How can a small helical protein grip a surface where oily side chains lie among acidic groups and exposed loop backbone? That is the problem this site on a protein-tyrosine-phosphatase from Parabasalia poses to a 93-residue minibinder. All structures and binding outcomes here come from computation, not measurement.

Target sequence: MKKQILPQEDAEFQSQFLEPPDFFGIVTDKIFRCGALSPTHFSFLDLYSFKTVLFLGDDSPHPRITEYFNNREISYIRIPTRSNTNRILWRTQLDELVKMTLQYILDNDNLPVLISSPSELLVCTVIGCLRRLQKWNVSSILDEFRRFSSEIPQTQNINYVELFDFDLIEIPENSFLNGA

Starting binder: SDDDEEVVEIVQKLKRSIKGLIIVKDHAYEIASKNGDDDALKATKELEKELDAAIDEFYDLLANGEATIKTLRNIVRQLYSIYLRFKKILQSR

Here is the predicted structure of the unmutated complex.
């Protein structure tokens, strides 16, 4: 007998696989991180009730990604890198990205939040700066950074986190950093 | 053959599902411990035992050359049942 899976049976079976996005992790109780999203991750994401998804990147969202979040009333917010053709960001571009991203994360009204990017380094940089605001020691921040990135050294992003300027960020009154 | 390729694909997907469920289990422990929720801790411990048993069964199938579409579908169902119970724990807080 020719082995052909009926469309309905195959779709039901495939929906039972639970594939986390690459570099998926819990930053805090209500703050999550991952790499690039694809439809294969939807069953896994259904474990969580995100209010906001922050996409760090310049690509337009795939229609299936947009539909998934819209159907669940999850806000999908794109934060552009403002890079032309080079994935390496200048200090001012990185300042803008980090500022915009942290302003969303630090506002409790946006939580629970998922931070996603095809660039693991952008996510690592933003979370590293968040850990600076949380007063983590540098060695702990760097251990987390390396755990969620490839093994290719990225001195620029690490230096940015180590030298992060707290004055860049205005912490909202209702932020979890203010005990809210 | 087509069957061999399908088995390989299912095995790779199961490895990713197991990795995901381990992340979920660790998260459930963290929340239950932070909240002092003894009922959630007990439920998570029971699910961890079931997850570990399913993982052991999965790798035993691979090691013994017994990974077939039928045996692997049984593993998928076990993991999916565990997922639904973790989902209930995570979403009841």
């Amino acid at each position: 007998m020719k082995k052909q899976i009926l469309p309905q049976e195959d779709a039901e079976f495939q929906s039972q696989f639970l594939e986390p996005p690459d570099f998926f992790g819990i930053v805090t109780d209500k703050i999550f991180r991952c790499g690039a999203l694809s439809p294969t991750h939807f069953s896994f994401l259904d474990l969580y009730s995100f209010k906001t998804v922050l996409f760090l990147g310049d690509d337009s969202p795939h229609p299936r990604i947009t539909e998934y979040f819209n159907n669940r009333e999850i806000s999908y917010i794109r934060i552009p890198t403002r890079s032309n053709t080079n994935r390496i960001l200048w200090r001012t571009q990185l300042d803008e990205l980090v500022k915009m991203t942290l302003q969303y994360i630090l506002d409790n009204d946006n939580l629970p939040v998922l931070i996603s990017s095809p660039s693991e380094l952008l996510v690592c940089t933003v979370i590293g700066c968040l850990r600076r605001l949380q007063k983590w020691n540098v060695s702990s921040i760097l251990d987390e950074f390396r755990r969620f990135s490839s093994e290719i050294p990225q001195t620029q992003n690490i230096n940015y986190v180590e030298l992060f300027d707290f004055d860049l960020i205005e912490i909202p009154e209702n932020s979890f950093l203010n005990g809210a | 053959s087509d069957d061999d390729e399908e088995v390989v694909e299912i095995v790779q997907k199961l490895k990713r599902s197991i990795k995901g469920l381990i992340i979920v289990k660790d998260h459930a422990y963290e929340i239950a411990s932070k909240n002092g929720d003894d009922d959630a801790l007990k439920a998570t411990k029971e699910l961890e035992k079931e997850l570990d048993a399913a993982i052991d069964e999965f790798y035993d199938l691979l090691a013994n050359g017994e990974a077939t579409i039928k045996t692997l579908r049984n593993i998928v169902r076990q993991l999916y049942s565990i997922y639904l119970r973790f989902k209930k724990i995570l979403q009841s807080r």

Each round mutates the running best binder, and its mutations are carried forward only if the result ranks better.

## Round 1

Binder Lys13 hydrogen-bonds to target Gln14 and touches Phe17, while binder Tyr83 meets target Leu18, Leu47 and the Ser43 backbone. What do Lys13→Trp and Tyr83→Trp do?

Prediction: The pair ranks worse. The tryptophans keep the nonpolar contacts and Trp83 reaches target Asp46, but both hydrogen bonds disappear, a loss that extra bulk apparently cannot offset.

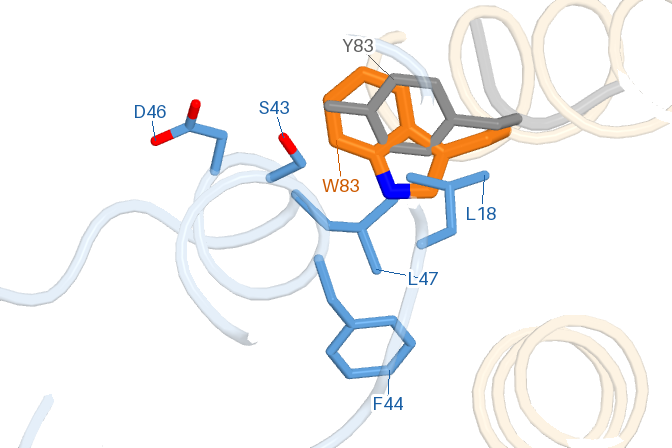
Tyr83→Trp is shown near target Leu18, Ser43 and Leu47, with the old side chain gray, the new one orange and target residues blue. The close-ups each come from a single predicted structure, whose polar contacts are dashed; a bond that most other predictions lack is treated as absent in the text.

## Round 2

How does Lys13→Arg fare alone, at the same contact with target Gln14 and Phe17?

Prediction: It is expected to enhance affinity and is kept. Arginine retains both partners and adds a salt bridge to target Glu19, probably thanks to its longer reach and broad charged tip.

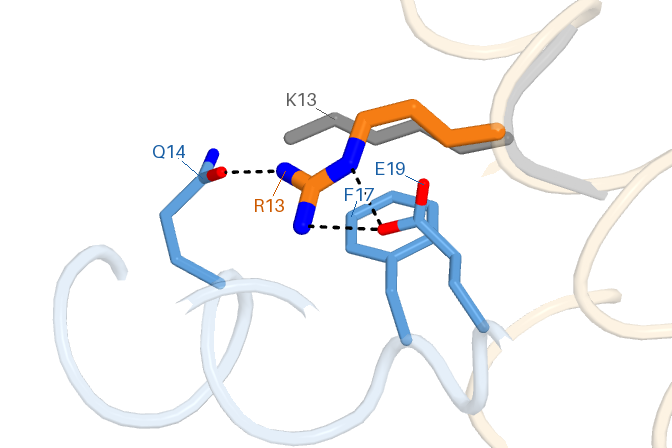
Lys13→Arg is shown with target Gln14, Phe17 and Glu19.

## Round 3

Binder Arg13 engages target Gln14, Phe17 and Glu19, and binder Ser17 hydrogen-bonds to the target's Leu18 backbone. What follows from Arg13→His and Ser17→Tyr?

Prediction: Together they are expected to hurt. The binder shifts, and both new rings meet target Phe13. Losing the polar links at both positions is a likely cause.

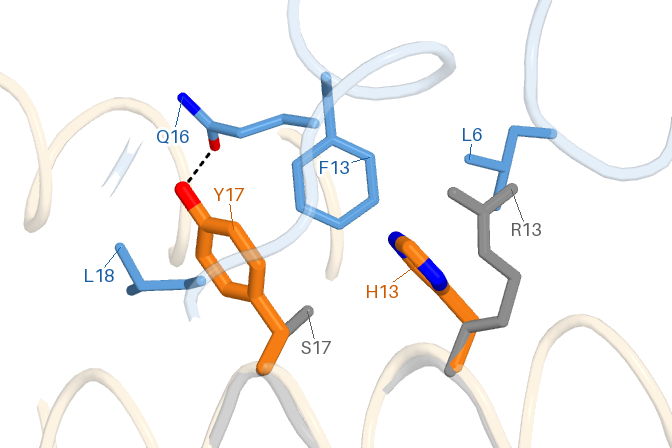
Arg13→His and Ser17→Tyr appear near target Phe13 and Leu18, with the old binder overlaid on the new pose.

## Round 4

Binder Arg16 forms a salt bridge with target Glu19, and binder Lys87 rests against target Leu47. How do Arg16→Thr and Lys87→Val compare?

Prediction: This combination is predicted to be damaging. Both residues still touch their partners, but the salt bridge goes, as does binder Gln91's bond to the target's Leu47 backbone. Either loss could matter.

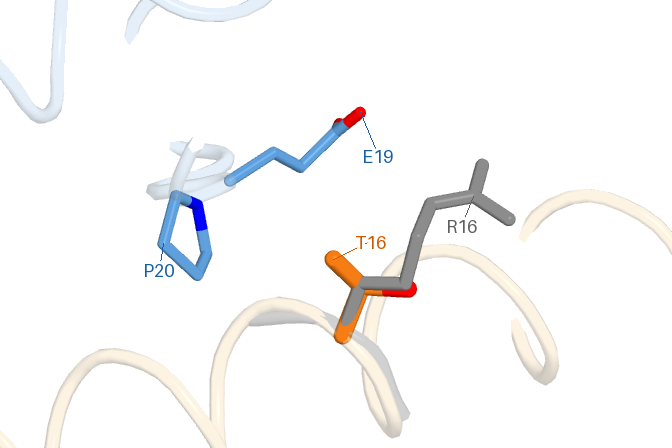
Arg16→Thr is shown beside target Glu19 and Pro20.

## Round 5

Binder Ile10 leans on target Phe17. What is the effect of Ile10→Val?

Prediction: The ranking hardly moves, so isoleucine stays. Valine touches target Phe13 and Phe17, suggesting that either branched hydrocarbon suits this aromatic patch.

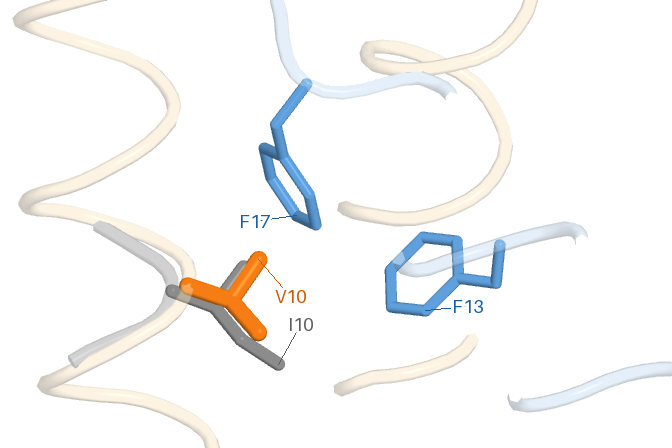
Ile10→Val is shown against target Phe13 and Phe17.

## Round 6

Binder Leu21 only grazes target Leu18. What happens with Leu21→Asn?

Prediction: It is predicted to be tolerated, without a gain. Asparagine makes similarly faint contact, so this position probably contributes little directly.

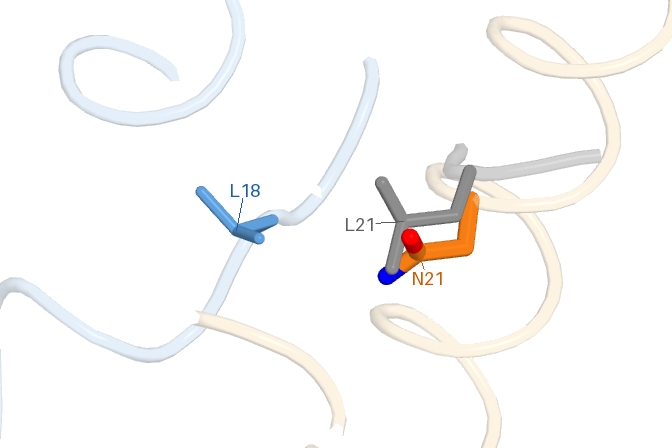
Leu21→Asn is shown next to target Leu18.

## Round 7

Binder Ser17 bonds to the target's Leu18 backbone. Binder Tyr83 touches target Leu18 and Leu47 and bonds to the Ser43 and Leu47 backbone. What comes of Ser17→Thr with Tyr83→Gln?

Prediction: The design ranks better and becomes the running best. Thr17 adds a backbone-to-backbone bond with target Leu18, while Gln83 keeps both leucine contacts and bonds to the target's Gln16 backbone. These links may seat the binder better, even though its Arg13 loses the salt bridge. Neither mutation can be credited alone.

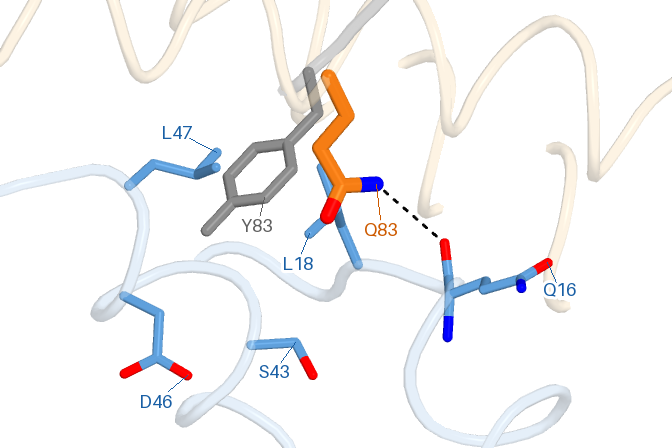
Tyr83→Gln is shown among target Gln16, Leu18, Ser43 and Leu47.

## Round 8

Binder Tyr80 lies against target Gln16, and binder Gln91 hydrogen-bonds to the backbone of target Asp46, Leu47 and Tyr48. Where do Tyr80→Lys and Gln91→Phe lead?

Prediction: They are expected to reduce affinity sharply. Lys80 still meets target Gln16, and Phe91 touches target Leu47 and Tyr48. A phenyl ring cannot replace the amide's hydrogen bonds, which plausibly explains part of the drop.

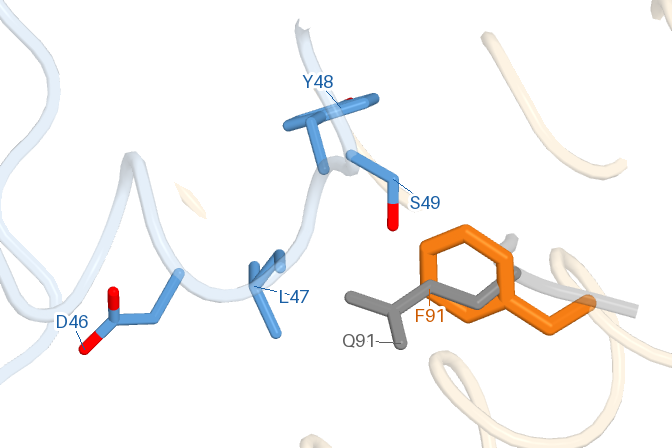
Gln91→Phe is shown beside target Asp46, Leu47 and Tyr48.

## Round 9

Binder Arg13 now bonds to both side chain and backbone of target Gln14, and binder Ile31 touches target Ile26. How do Arg13→Ile and Ile31→Ala fare?

Prediction: The variant ranks worse. Ile13 keeps only the contact with target Phe17, and Ala31 has no stable partner. Lost hydrogen bonding and lost packing may both contribute.

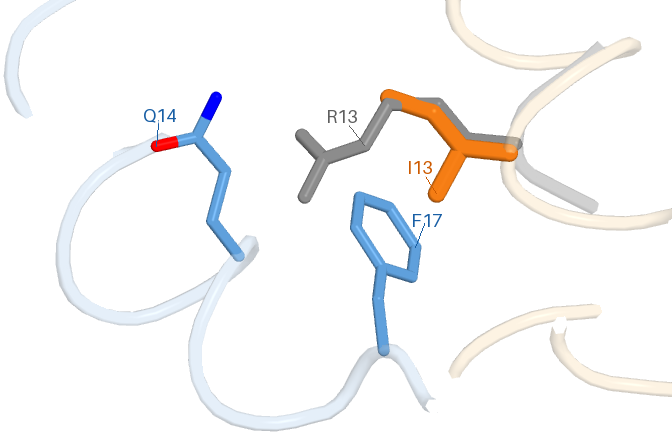
Arg13→Ile is shown with target Gln14 and Phe17.

## Round 10

Binder Ile10 contacts target Phe13 and Phe17, sharing the latter with binder Leu14. What do Ile10→Val and Leu14→Asp do?

Prediction: Little change in affinity is expected. Val10 retains target Phe17, which Asp14 scarcely reaches. The contacts do not explain why this thinner packing is tolerated.

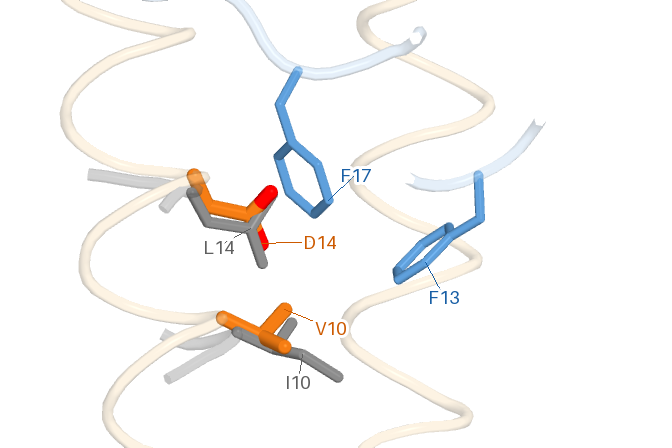
Ile10→Val and Leu14→Asp appear by target Phe13 and Phe17.

## Round 11

Binder Arg16 pairs with target Glu19. Binder His27 touches target Phe24, Gly25 and Ile26 and hydrogen-bonds to Tyr48. What about Arg16→Lys with His27→Val?

Prediction: The pair is predicted to be advantageous and is carried forward. Lys16 preserves the salt bridge, Val27 settles against target Ile26 and Phe32, and binder Ile23 gains target Phe24 and Phe44. Better nonpolar fit may outweigh the lost hydrogen bond, though the two mutations' effects cannot be separated.

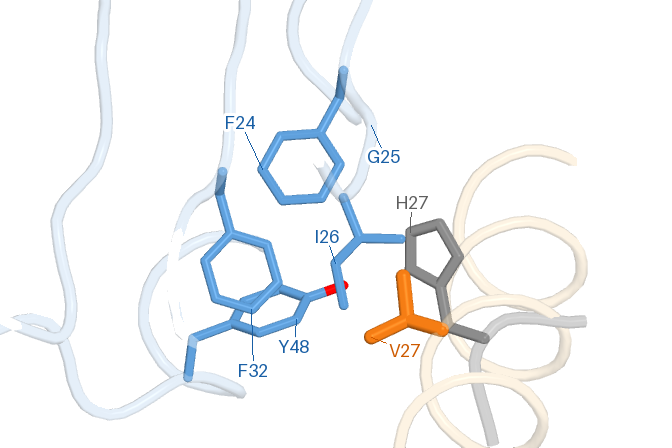
His27→Val is shown among target Phe24, Ile26, Phe32 and Tyr48.

## Round 12

Binder Thr17 touches target Leu18 and bonds to its backbone, while binder Arg93 forms a salt bridge with target Asp29. What results from Thr17→Asp and Arg93→Ser?

Prediction: The design ranks far worse. Asp17 meets target Phe17 but keeps only part of the hold on Leu18, Ser93 disengages, and binder Arg13 loses its bonds to target Gln14. Placing a carboxylate beside nonpolar groups may be costly.

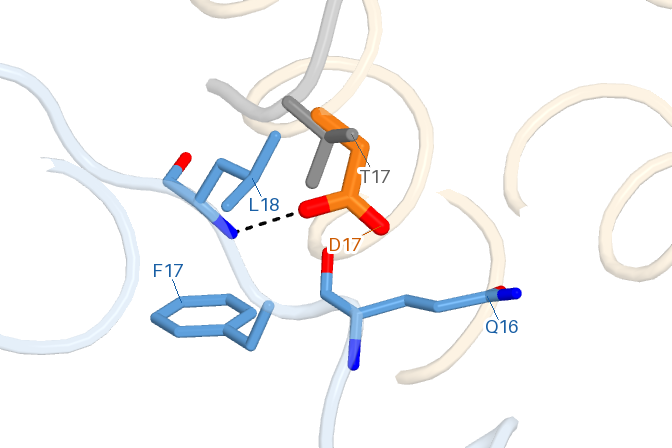
Thr17→Asp is shown with target Gln16, Phe17 and Leu18.

## Round 13

Binder Glu6 has no regular partner, and binder Gly20 just brushes target Pro20 and Phe44. How do Glu6→Asp and Gly20→Tyr perform?

Prediction: They are predicted to be severely damaging. Asp6 stays unengaged, while Tyr20 contacts target Pro20, Phe24 and Phe44 and bonds to Tyr48. However, the binder shifts and its Thr17 loses the bonds to target Leu18, suggesting that the ring acts as a wedge.

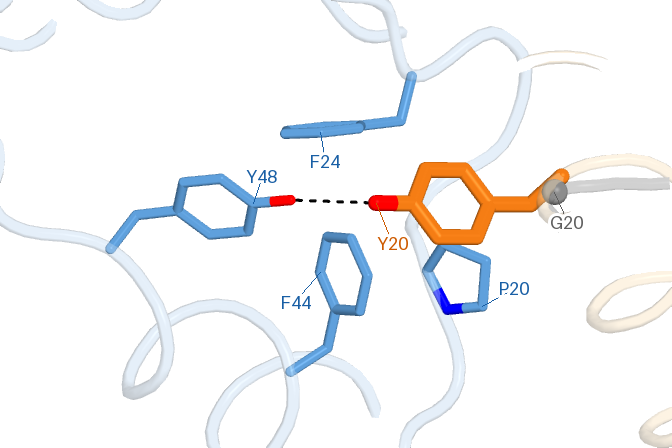
Gly20→Tyr appears among target Pro20, Phe24, Phe44 and Tyr48, with the old binder overlaid on the new pose.

## Round 14

Binder Val24 rests on target Phe44, and binder Arg93 pairs with target Asp29. What do Val24→Tyr and Arg93→Val bring?

Prediction: The result ranks about level with the running best. Tyr24 touches target Leu47 and Tyr48 and bonds to the Leu47 backbone, perhaps compensating for the salt bridge that Val93 cannot make.

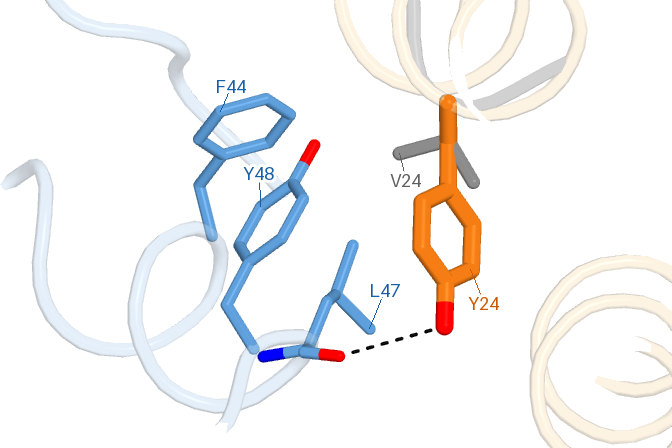
Val24→Tyr is shown with target Phe44, Leu47 and Tyr48.

## Round 15

Binder Arg77 makes no lasting contact, while binder Tyr80 touches target Gln16. What is the outcome of Arg77→Tyr and Tyr80→His?

Prediction: The pair is expected to neither help nor hurt. His80 keeps target Gln16, and Tyr77 reaches target Phe13 and Gln16. Binder Ile10 loses target Phe13, so one contact may simply replace another.

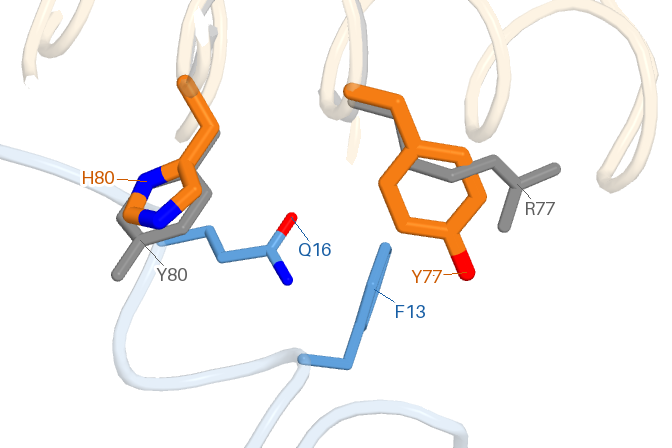
Arg77→Tyr and Tyr80→His appear beside target Phe13 and Gln16.

## Round 16

Binder Glu6 lacks a stable partner, while binder Gln83 touches target Leu18 and Leu47 and bonds to the Gln16 backbone. How do Glu6→Ser and Gln83→Phe compare?

Prediction: Reduced affinity is expected. Ser6 skims target Gln8, and Phe83 keeps the leucine contacts without a backbone bond, as Trp83 did. That missing bond may matter, along with binder Leu90's separation from target Leu47 and Tyr48.

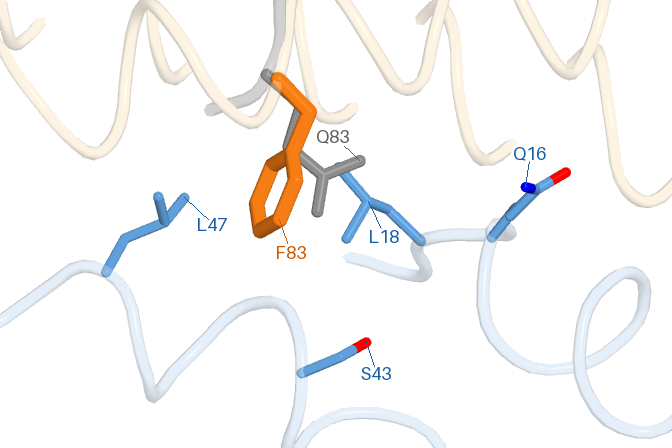
Gln83→Phe is shown near target Gln16, Leu18 and Leu47.

## Round 17

Binder Lys19 touches target Pro20, and binder Arg73 pairs with target Asp10 while resting on Phe13. What happens with Lys19→Arg and Arg73→Ala?

Prediction: The mutations are predicted to be tolerated, with no gain. Arg19 hardly reaches target Pro20 and Ala73 loses contact, suggesting that the salt bridge here is dispensable.

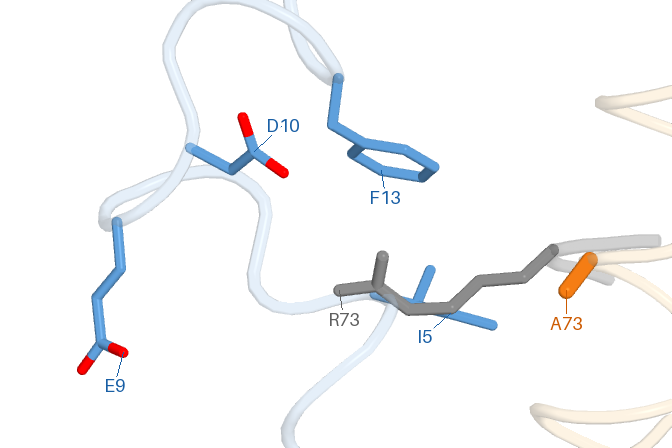
Arg73→Ala is shown near target Asp10 and Phe13.

## Round 18

Binder Val24 meets target Phe44, and binder Val27 meets target Ile26 and Phe32. What follows from Val24→Thr and Val27→Ala?

Prediction: The ranking is essentially unchanged. Ala27 keeps only target Ile26, while Thr24 hydrogen-bonds to target Tyr48, possibly balancing the lost packing.

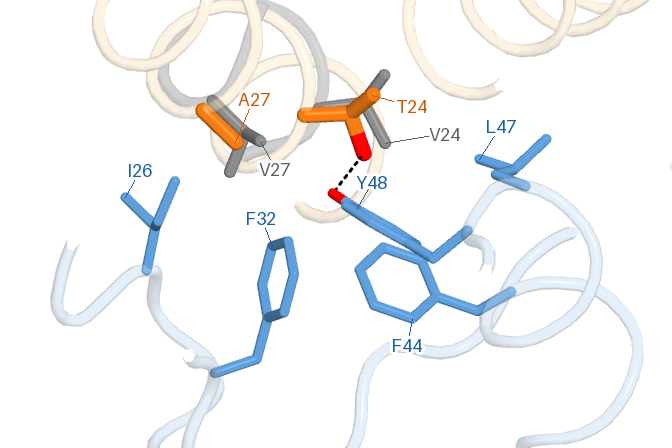
Val24→Thr and Val27→Ala appear among target Ile26, Phe32, Phe44 and Tyr48.

## What the predictions favor

The best design comes from round 11 and ranks far better than the start, with a confidently modelled interface. It carries Lys13→Arg, Arg16→Lys, Ser17→Thr, His27→Val and Tyr83→Gln.

Final binder: SDDDEEVVEIVQRLKKTIKGLIIVKDVAYEIASKNGDDDALKATKELEKELDAAIDEFYDLLANGEATIKTLRNIVRQLYSIQLRFKKILQSR

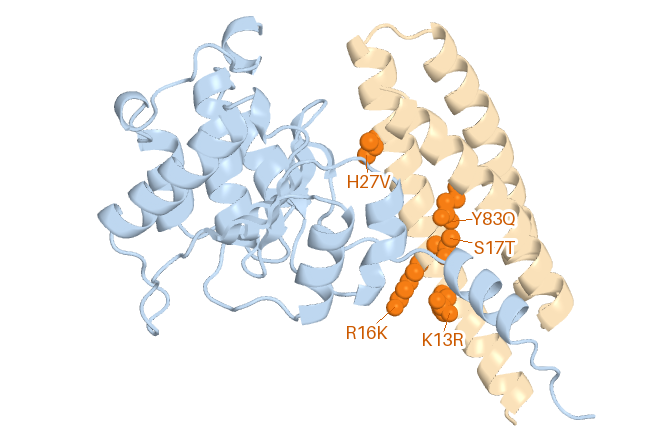
The final complex shows the target in pale blue and the binder in pale orange, with side chains that differ from the start as orange spheres.

The predictions favor hydrogen bonds to the target's backbone set within nonpolar packing, though paired mutations leave most individual roles inferred. On the binder's first helix, they favor arginine at 13 for target Gln14, a positive charge at 16 for target Glu19, and a small, neutral hydroxyl side chain at 17 for target Leu18. On its third helix, glutamines at 83 and 91 suit the target's backbone at Gln16 and from Asp46 to Tyr48.

Modest nonpolar side chains at binder positions 10, 23, 24 and 27 cover the target's phenylalanines and Ile26, with some latitude at 10, 24 and 27. Binder positions 14, 19, 21, 73 and 77 also appear permissive. The predictions argue against bulk at binder Gly20, an acid or large ring at 17, and trading the hydrogen bonds at 13, 83 or 91 for hydrophobic contact alone.